Editing a nanobody against a histidine kinase/HSP90-like ATPase domain

An aspartate on one of the target's strands is a meeting point for the nanobody's loops: asparagine, phenylalanine and arginine side chains all gather around it. The target is a histidine kinase/HSP90-like ATPase domain-containing protein from Bacteroidota, and the site lies mostly on strands that mix charged and nonpolar residues.

Target sequence: MKSYDVIINHKGNIDLAVIDSILLRLKNYIQDKQLDIVTRKRLYTLAVECLDNIYKHADNLEFHQDMFVEFPPRFIIEKIGEDYMIHTGNVIFEKNKEKITNKINKINSHDQNEINKLYKRALMHAEISDKGGAGLGLIVMARSTGQKIKYDFEKINDKFFYFAMQLTLKK

Starting nanobody (VHH) sequence: QVQLQESGGGLVQAGGSLRLSCKASGINFDFRRFTWYRQAPGKERELVALISAFDTIYTVDSVKGRFTISRDNVQNTVYLEMNNLKPEDTAVYYCNALRIARGVDYWGQGTQVTVSS

Folding the sequences together gives this model.
Amino acid sequence: MKSYDVIINHKGNIDLAVIDSILLRLKNYIQDKQLDIVTRKRLYTLAVECLDNIYKHADNLEFHQDMFVEFPPRFIIEKIGEDYMIHTGNVIFEKNKEKITNKINKINSHDQNEINKLYKRALMHAEISDKGGAGLGLIVMARSTGQKIKYDFEKINDKFFYFAMQLTLKK
Amino acid sequence: QVQLQESGGGLVQAGGSLRLSCKASGINFDFRRFTWYRQAPGKERELVALISAFDTIYTVDSVKGRFTISRDNVQNTVYLEMNNLKPEDTAVYYCNALRIARGVDYWGQGTQVTVSS
Repeated sequence: MKSYDVIINHKGNIDLAVIDSILLRLKNYIQDKQLDIVTRKRLYTLAVECLDNIYKHADNLEFHQDMFVEFPPRFIIEKIGEDYMIHTGNVIFEKNKEKITNKINKINSHDQNEINKLYKRALMHAEISDKGGAGLGLIVMARSTGQKIKYDFEKINDKFFYFAMQLTLKK
Repeated sequence: QVQLQESGGGLVQAGGSLRLSCKASGINFDFRRFTWYRQAPGKERELVALISAFDTIYTVDSVKGRFTISRDNVQNTVYLEMNNLKPEDTAVYYCNALRIARGVDYWGQGTQVTVSS
């Protein structure tokens, strides 16, 4: 039986208090729907990584908060049939567009076995250095979904792009 | 500039079939969610079917089993296969492409479907 449900639809700043609130709402949904253990672990893990990613980009933009009025951070989880879709959106500096693109494309070029190896390698480097930090979150996303990360950029001006991601948990 | 162009509508007898097409240009087609809506005279526009960027499909109960949405990422085209058509399916059918994170959507001009008894 196919269904359609909007589980989370957040628009606006994402600070730590907001993240806690969103994750609590997600926990309540998971409990109310009695999701199986694998699905709920994967869904929760994806939410944490996506929200952390948005939070880090918003933190980098603290002196440019006027951008959040027209181009607010977004975090959306919806259920279509048996699949979960996660959508994110946030402003980024233009200078980071190529770096983000290269990281996602590199991750998307790997099969699941290669992703597992990347994950283990990134865990070791994250304990010693923060250089793999942003890459670690994306690796966890790919590992959890078993799917390619879809992304898009909308140019705002010479300094900023709106960065959007889509992830799916297929059953 | 985004353009969505529907085609394939027309007049058909009850029990018949039609295939609607929505050709998209000026968008990142592979990233978009597409939705078919319809609007009958004097009624509100209603969702008929949607397809996610990952090919997950939702179809409303009133057309379930009769209508099938699909997408062709090579041709940048979304389809609605309509079978066993009924007079109550008579409407203008619209293709919609949504930038979900931005909350911005784009609409085609619509294509008329008329089902005679």

Every structure and binding effect described here is computed, not measured. Residues are numbered sequentially along each chain, not by an antibody scheme, and the aspartate is target D152. Each mutant is built from and compared with the baseline, the best design so far, and all edits are in the binder.

1. R33G/I57T is predicted to impair binding. In CDR1, R33 forms a salt bridge with target E78 and a hydrogen bond to target Y4, and glycine has no side chain to supply either. Position 57 in CDR2 only grazes target I80, whether it holds isoleucine or threonine, so the missing arginine is the likelier cause. The starting design remains the baseline.

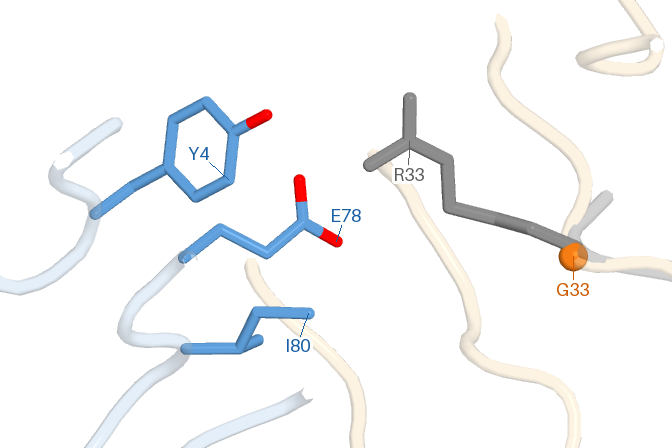
R33G near target Y4, E78 and I80, with the old side chain gray, the new one orange and target residues blue. The close-ups each come from a single predicted structure, whose polar contacts are dashed; a bond that most other predictions lack is treated as absent in the text.

2. S52I/G103S underperforms badly in silico and is dropped. The small S52 in CDR2 rests against target M85, while G103 in CDR3 hardly reaches target R74. A branched isoleucine might crowd the methionine, but the mutant cannot be placed reliably on the target, so neither edit can be singled out.

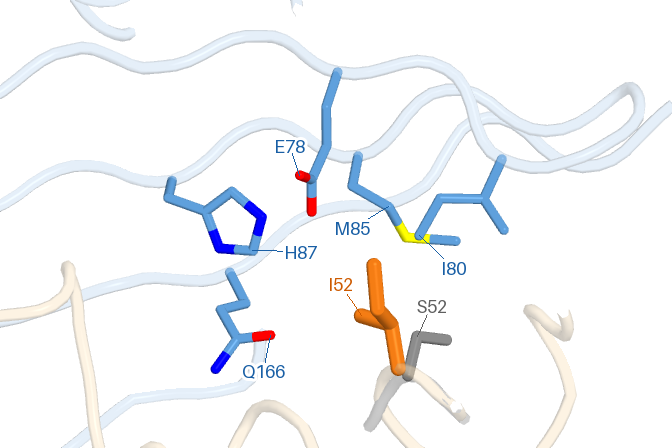
S52I, with the mutant laid onto the baseline's pose, near target I80, M85 and H87.

3. F54A/R102I is a much poorer predicted binder and is set aside. The ring of F54 in CDR2 lies against target M85, K150, Q166, L167 and T168. Alanine keeps only the T168 contact and a backbone hydrogen bond to target K170. In CDR3, isoleucine at 102 still touches target F71 but gives up the arginine's salt bridge to target E154 and its hydrogen bond to the backbone of target E70. Lost ring packing and lost charge pairing could each contribute.

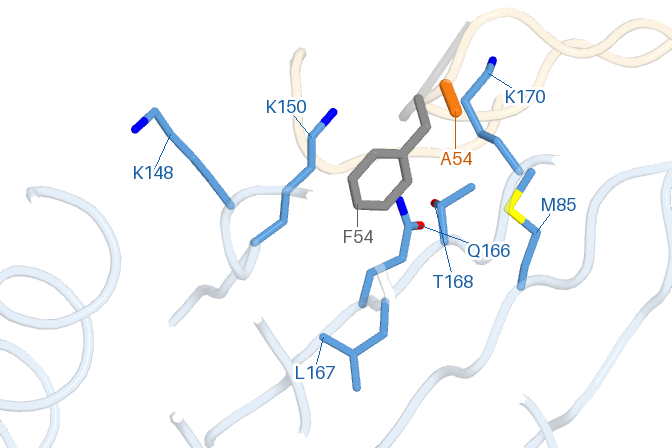
F54A among target M85, K150, Q166, L167 and T168.

4. A53D/I100H is predicted to destabilize the complex greatly, so the baseline stands. A53 in CDR2 sits against target K150, and I100 in CDR3 against target H87. An aspartate beside a lysine may look attractive, but both edits put polar groups where nonpolar ones were packed, and shedding their water can be costly. With no dependable model of this complex, that explanation is conjecture.

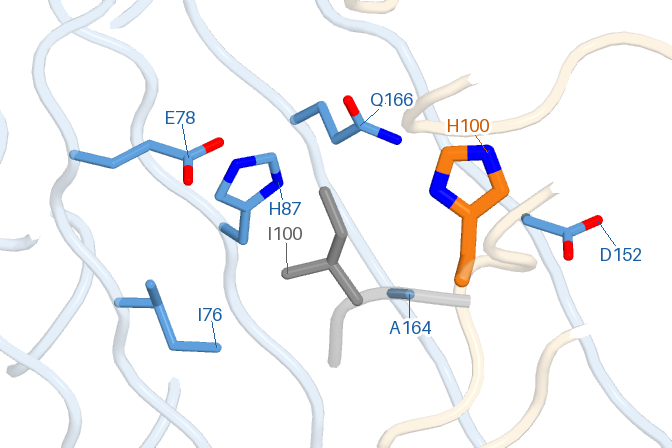
I100H, with the mutant laid onto the baseline's pose, near target I76, E78 and H87.

5. A53W/Y58F is expected to hurt severely and is not kept. Within CDR2, it puts the largest side chain where a methyl group meets target K150, and removes the hydroxyl from a tyrosine lying against target S3 and Y4. Crowding at 53 is plausible, although the mutant's placement is too uncertain to show it.

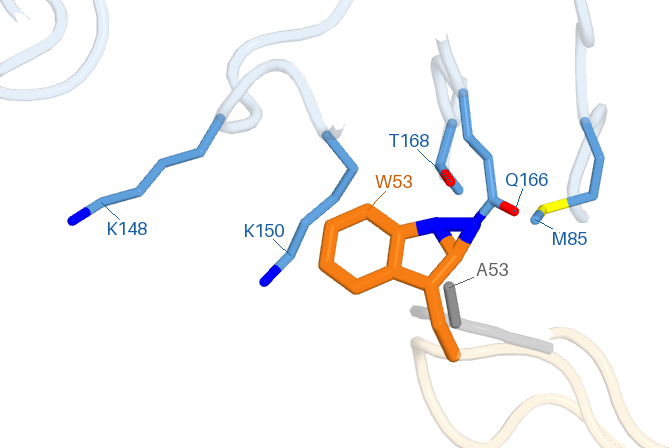
A53W near target M85, K150 and Q166.

6. I57T/A101V leaves predicted binding about the same. Position 57 stays at the fringe. In CDR3, valine at 101 exchanges the alanine's backbone hydrogen bond to target R74 for packing against target F71 and Y162. Binder D30 and A53 gain backbone hydrogen bonds to target K150, while binder R102 loses its salt bridge to target E154. Gains and losses may cancel, and the baseline is unchanged.

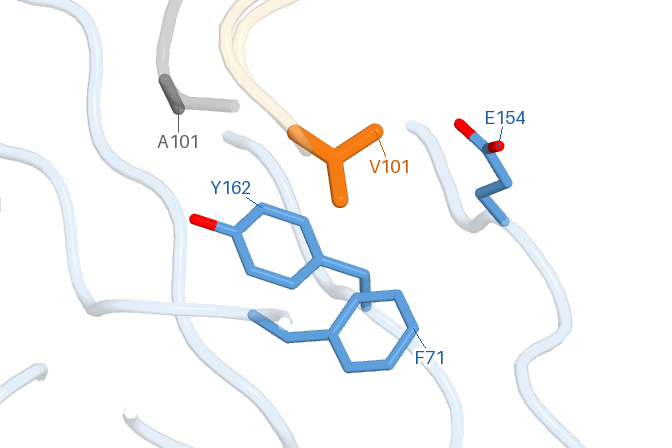
A101V, with the old binder laid onto the new pose, beside target F71, E154 and Y162.

7. F54Y/R99Y performs on a par with the baseline in silico and is not adopted. Tyrosine preserves the ring packing at 54 and adds hydrogen bonds to the target backbone at K148, K150 and Q166. In CDR3, tyrosine at 99 replaces salt bridges to target D152 and E154 with a hydrogen bond to E154. One edit may offset the other, or both may matter little.

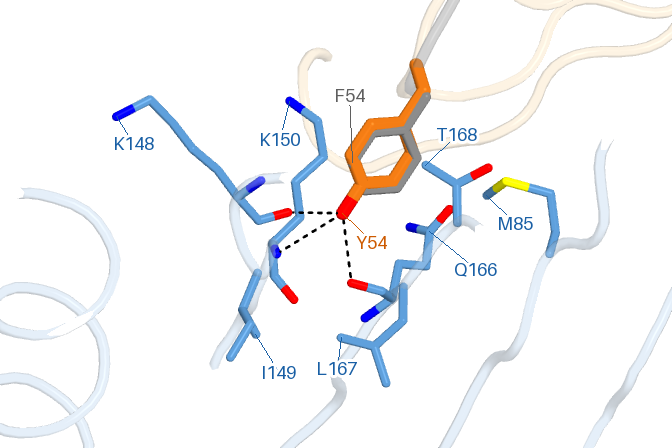
F54Y among target M85, K148, K150 and Q166.

8. F31I/S52G is predicted to impair binding sharply, and both edits are discarded. F31 in CDR1 spreads across target K150, Y151 and D152 on one strand and A164, M165 and Q166 on another. Isoleucine probably cannot cover that surface as a flat ring does, and glycine at 52 removes the side chain next to target M85. No trustworthy pose emerges to separate these possibilities.

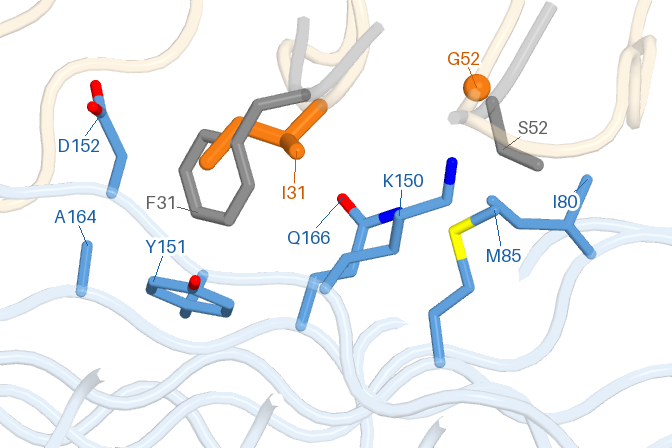
F31I/S52G near target M85, K150, D152, A164 and Q166.

9. Y58A outperforms the starting design in silico and becomes the baseline. The tyrosine lies against target S3 and Y4, which alanine only brushes. Binder L50 now reaches target Y4, and binder L98 and I100 pick up target H87 and R74 respectively, although A101 and R102 in CDR3 lose some contacts. Removing the ring may let the binder settle more comfortably: a side chain can touch the target without helping.

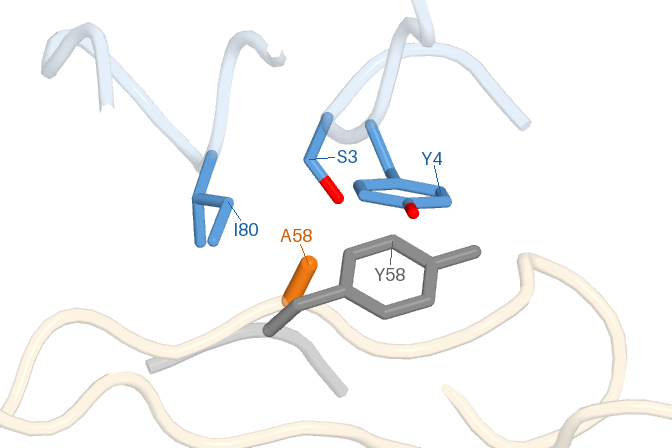
Y58A beside target S3, Y4 and I80.

10. D55G/T56S is predicted to stabilize the complex, and both CDR2 edits join Y58A in the baseline. Position 55 makes no lasting target contact before or after. Serine at 56 keeps the threonine's packing against target I80 and D83 and its hydrogen bond to D83. The contacts therefore do not explain the gain. Glycine might ease the loop's turn, or it might help to remove a negative charge near the acidic D83.

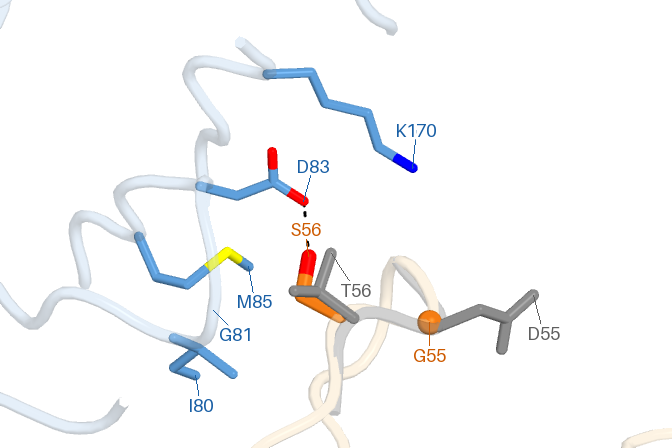
D55G/T56S near target I80, D83, M85 and K170.

11. I100V makes little difference to predicted binding. The isoleucine touches target R74, H87 and Y162 and forms a backbone hydrogen bond to R74. Valine, one carbon smaller, retains only H87, which suggests that the other contacts add little net benefit. The baseline keeps its isoleucine.

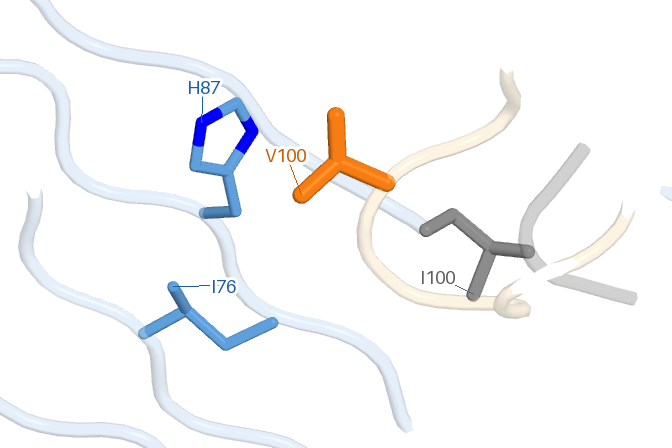
I100V, with the old binder laid onto the new pose, beside target I76 and H87.

12. A53S/I100V is a better predicted binder, and both edits are carried forward. Where alanine simply leans on target K150, serine makes a backbone hydrogen bond to it and a side-chain hydrogen bond to target Q166. Binder D30 also gains a salt bridge and a backbone hydrogen bond to K150, while V100 again touches only target H87. Because I100V alone is neutral on the same baseline, the gain probably comes from the serine, which adds a polar group with little bulk.

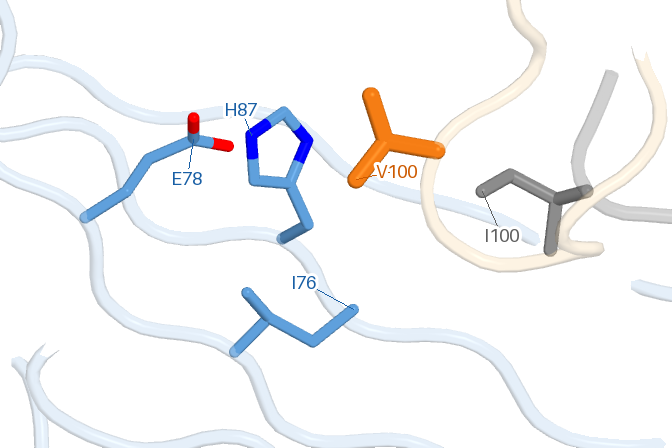
I100V, with the old binder laid onto the new pose, near target I76, E78 and H87.

13. F31L/G103Y underperforms in silico and is left behind. Leucine holds on to target K150 and D152 and keeps the backbone hydrogen bond to target Q166, but loses the ring's packing against target Y151, A164, M165 and Q166. Binder N28 also lets go of D152. Tyrosine at 103 remains as peripheral as glycine, so reduced coverage at 31 is the more likely explanation.

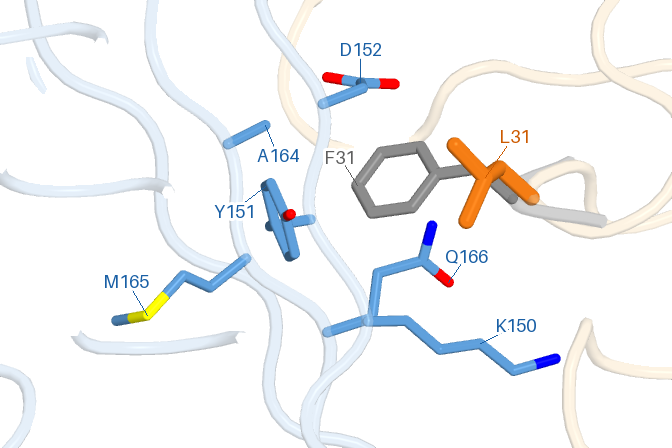
F31L against target K150, Y151, D152, A164, M165 and Q166.

14. L50K/R102G is expected to hurt binding greatly, and the baseline holds. Glycine at 102 forfeits the salt bridge to target E154, the hydrogen bond to target E70 and the packing against target F71 and Y162. In CDR2, lysine at 50 touches target Y4 and I80 as leucine does, but brings a charge to a largely nonpolar patch. Binder R33 also loses its hydrogen bond to Y4. Either edit could be costly.

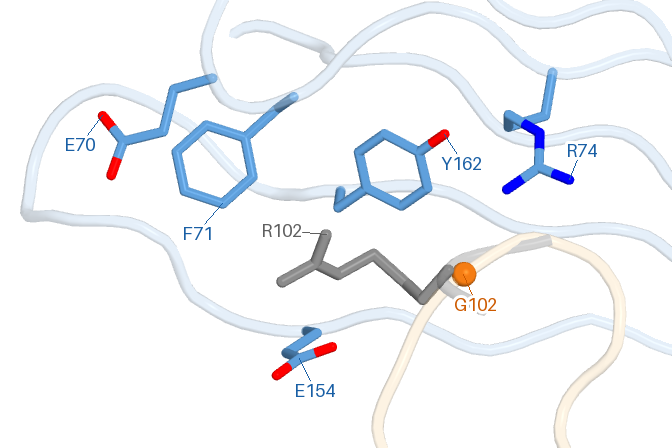
R102G near target E70, F71, E154 and Y162.

15. D30N is predicted to leave the complex about as stable, and is not retained. This CDR1 position keeps its backbone hydrogen bond to target K150 and loses the salt bridge. That charge pair seems to contribute little, as often happens when water competes for both partners.

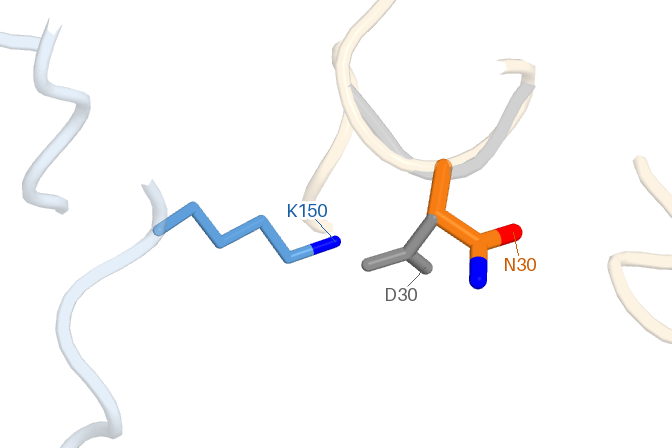
D30N beside target K150.

16. With N28L/S53T, predicted binding is strongly impaired, so neither edit is kept. Leucine at 28 in CDR1 still touches target D152 but cannot replace the asparagine's hydrogen bond to it. Threonine at 53 keeps the hydrogen bond to target Q166, yet its backbone bond to target K150 gives way to packing. A greasy group beside a carboxylate may be unfavorable, as may an extra methyl in a tight space. Binder D30 loses its salt bridge too, though mutant 15 suggests that this matters little.

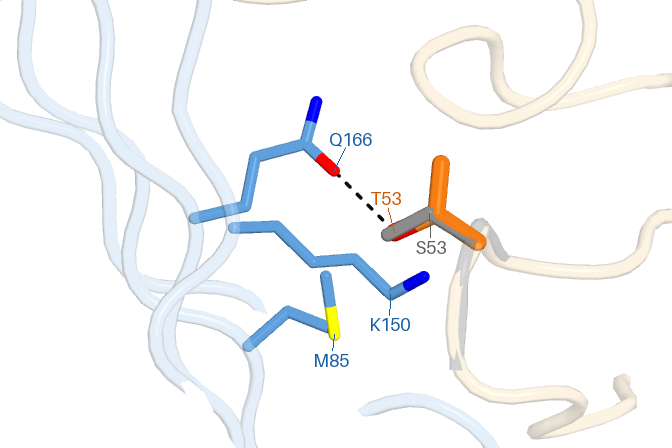
S53T near target M85, K150 and Q166.

17. F31I/A101W is a far poorer predicted binder and is rejected. Isoleucine at 31 packs against only target D152 and Q166, and neighboring binder R32 loses its salt bridge to D152. Tryptophan at 101 adds contacts with target Y162 and A164, though its bulk may carry a cost of its own. The result fits the other replacements of F31 in suggesting that the ring matters, but none of them tests that position alone.

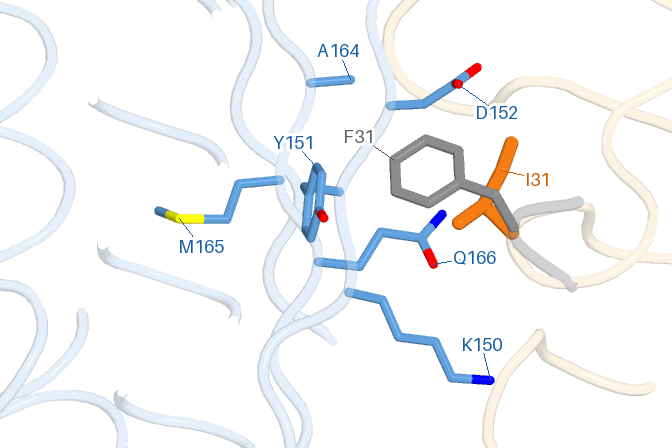
F31I against target K150, Y151, D152, A164, M165 and Q166.

18. R33T/A101P is predicted to destabilize the complex severely, leaving the baseline in place. Like glycine before it, threonine at 33 loses the links to target Y4 and E78. Proline at 101 keeps the backbone hydrogen bond to target R74 and adds packing against target R74, T88, G89 and A164. The missing arginine probably contributes, and proline may also restrict CDR3 unfavorably despite its new contacts.

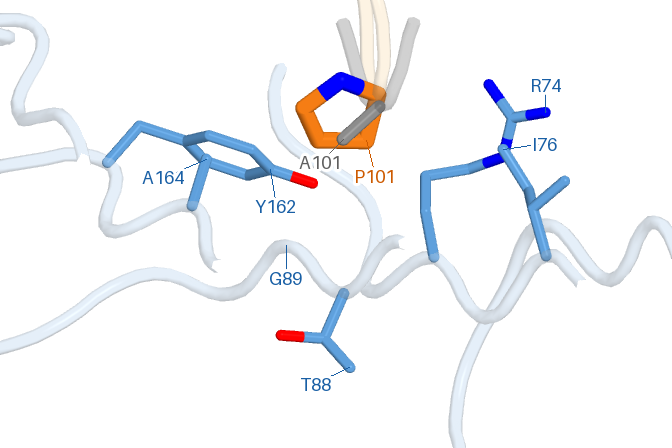
A101P near target R74, T88, G89 and A164.

The best design overall is mutant 12, which carries A53S/D55G/T56S/Y58A/I100V relative to the start. It is a far better predicted binder than the starting nanobody, and its interface is modelled with confidence.

Final sequence: QVQLQESGGGLVQAGGSLRLSCKASGINFDFRRFTWYRQAPGKERELVALISSFGSIATVDSVKGRFTISRDNVQNTVYLEMNNLKPEDTAVYYCNALRVARGVDYWGQGTQVTVSS

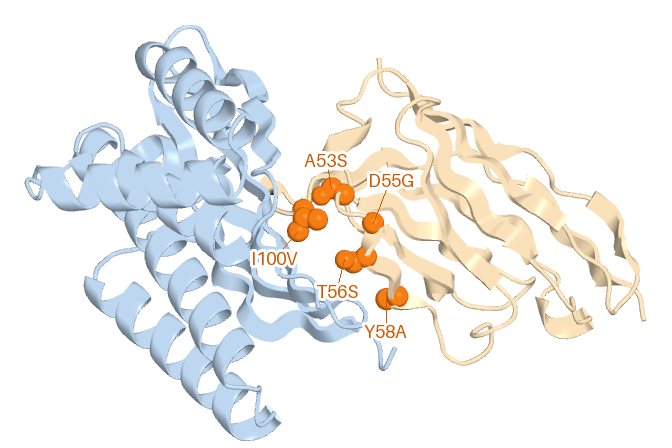
The final complex, with the target pale blue, the binder pale orange and the side chains that differ from the start as orange spheres.

Against this target, the predictions favor aromatic rings lying on the strands, with arginines reaching the acidic residues nearby. Binder F31 covers the surface around target Y151 and A164, and binder F54 sits among target M85, K150 and L167, where tyrosine also appears to fit. Binder R33 pairs with target E78 and binder R102 with target E154, while binder N28 and R32 give target D152 polar partners. Most of this evidence comes from paired edits, so the weight of each position is inferred.

Around F54, the predictions favor small CDR2 side chains: serine at 53, glycine and serine together at 55 and 56, and alanine at 58. Either isoleucine or valine serves at binder position 100, and the charge at 30 appears optional. The changes to avoid, by the same predictions, are stripping the rings from 31 or 54, removing the arginines at 33 or 102, and probably adding bulk at 52 or 53 or charge at 50 or 53. Extra contacts at 101 come with no predicted gain in any pairing tried.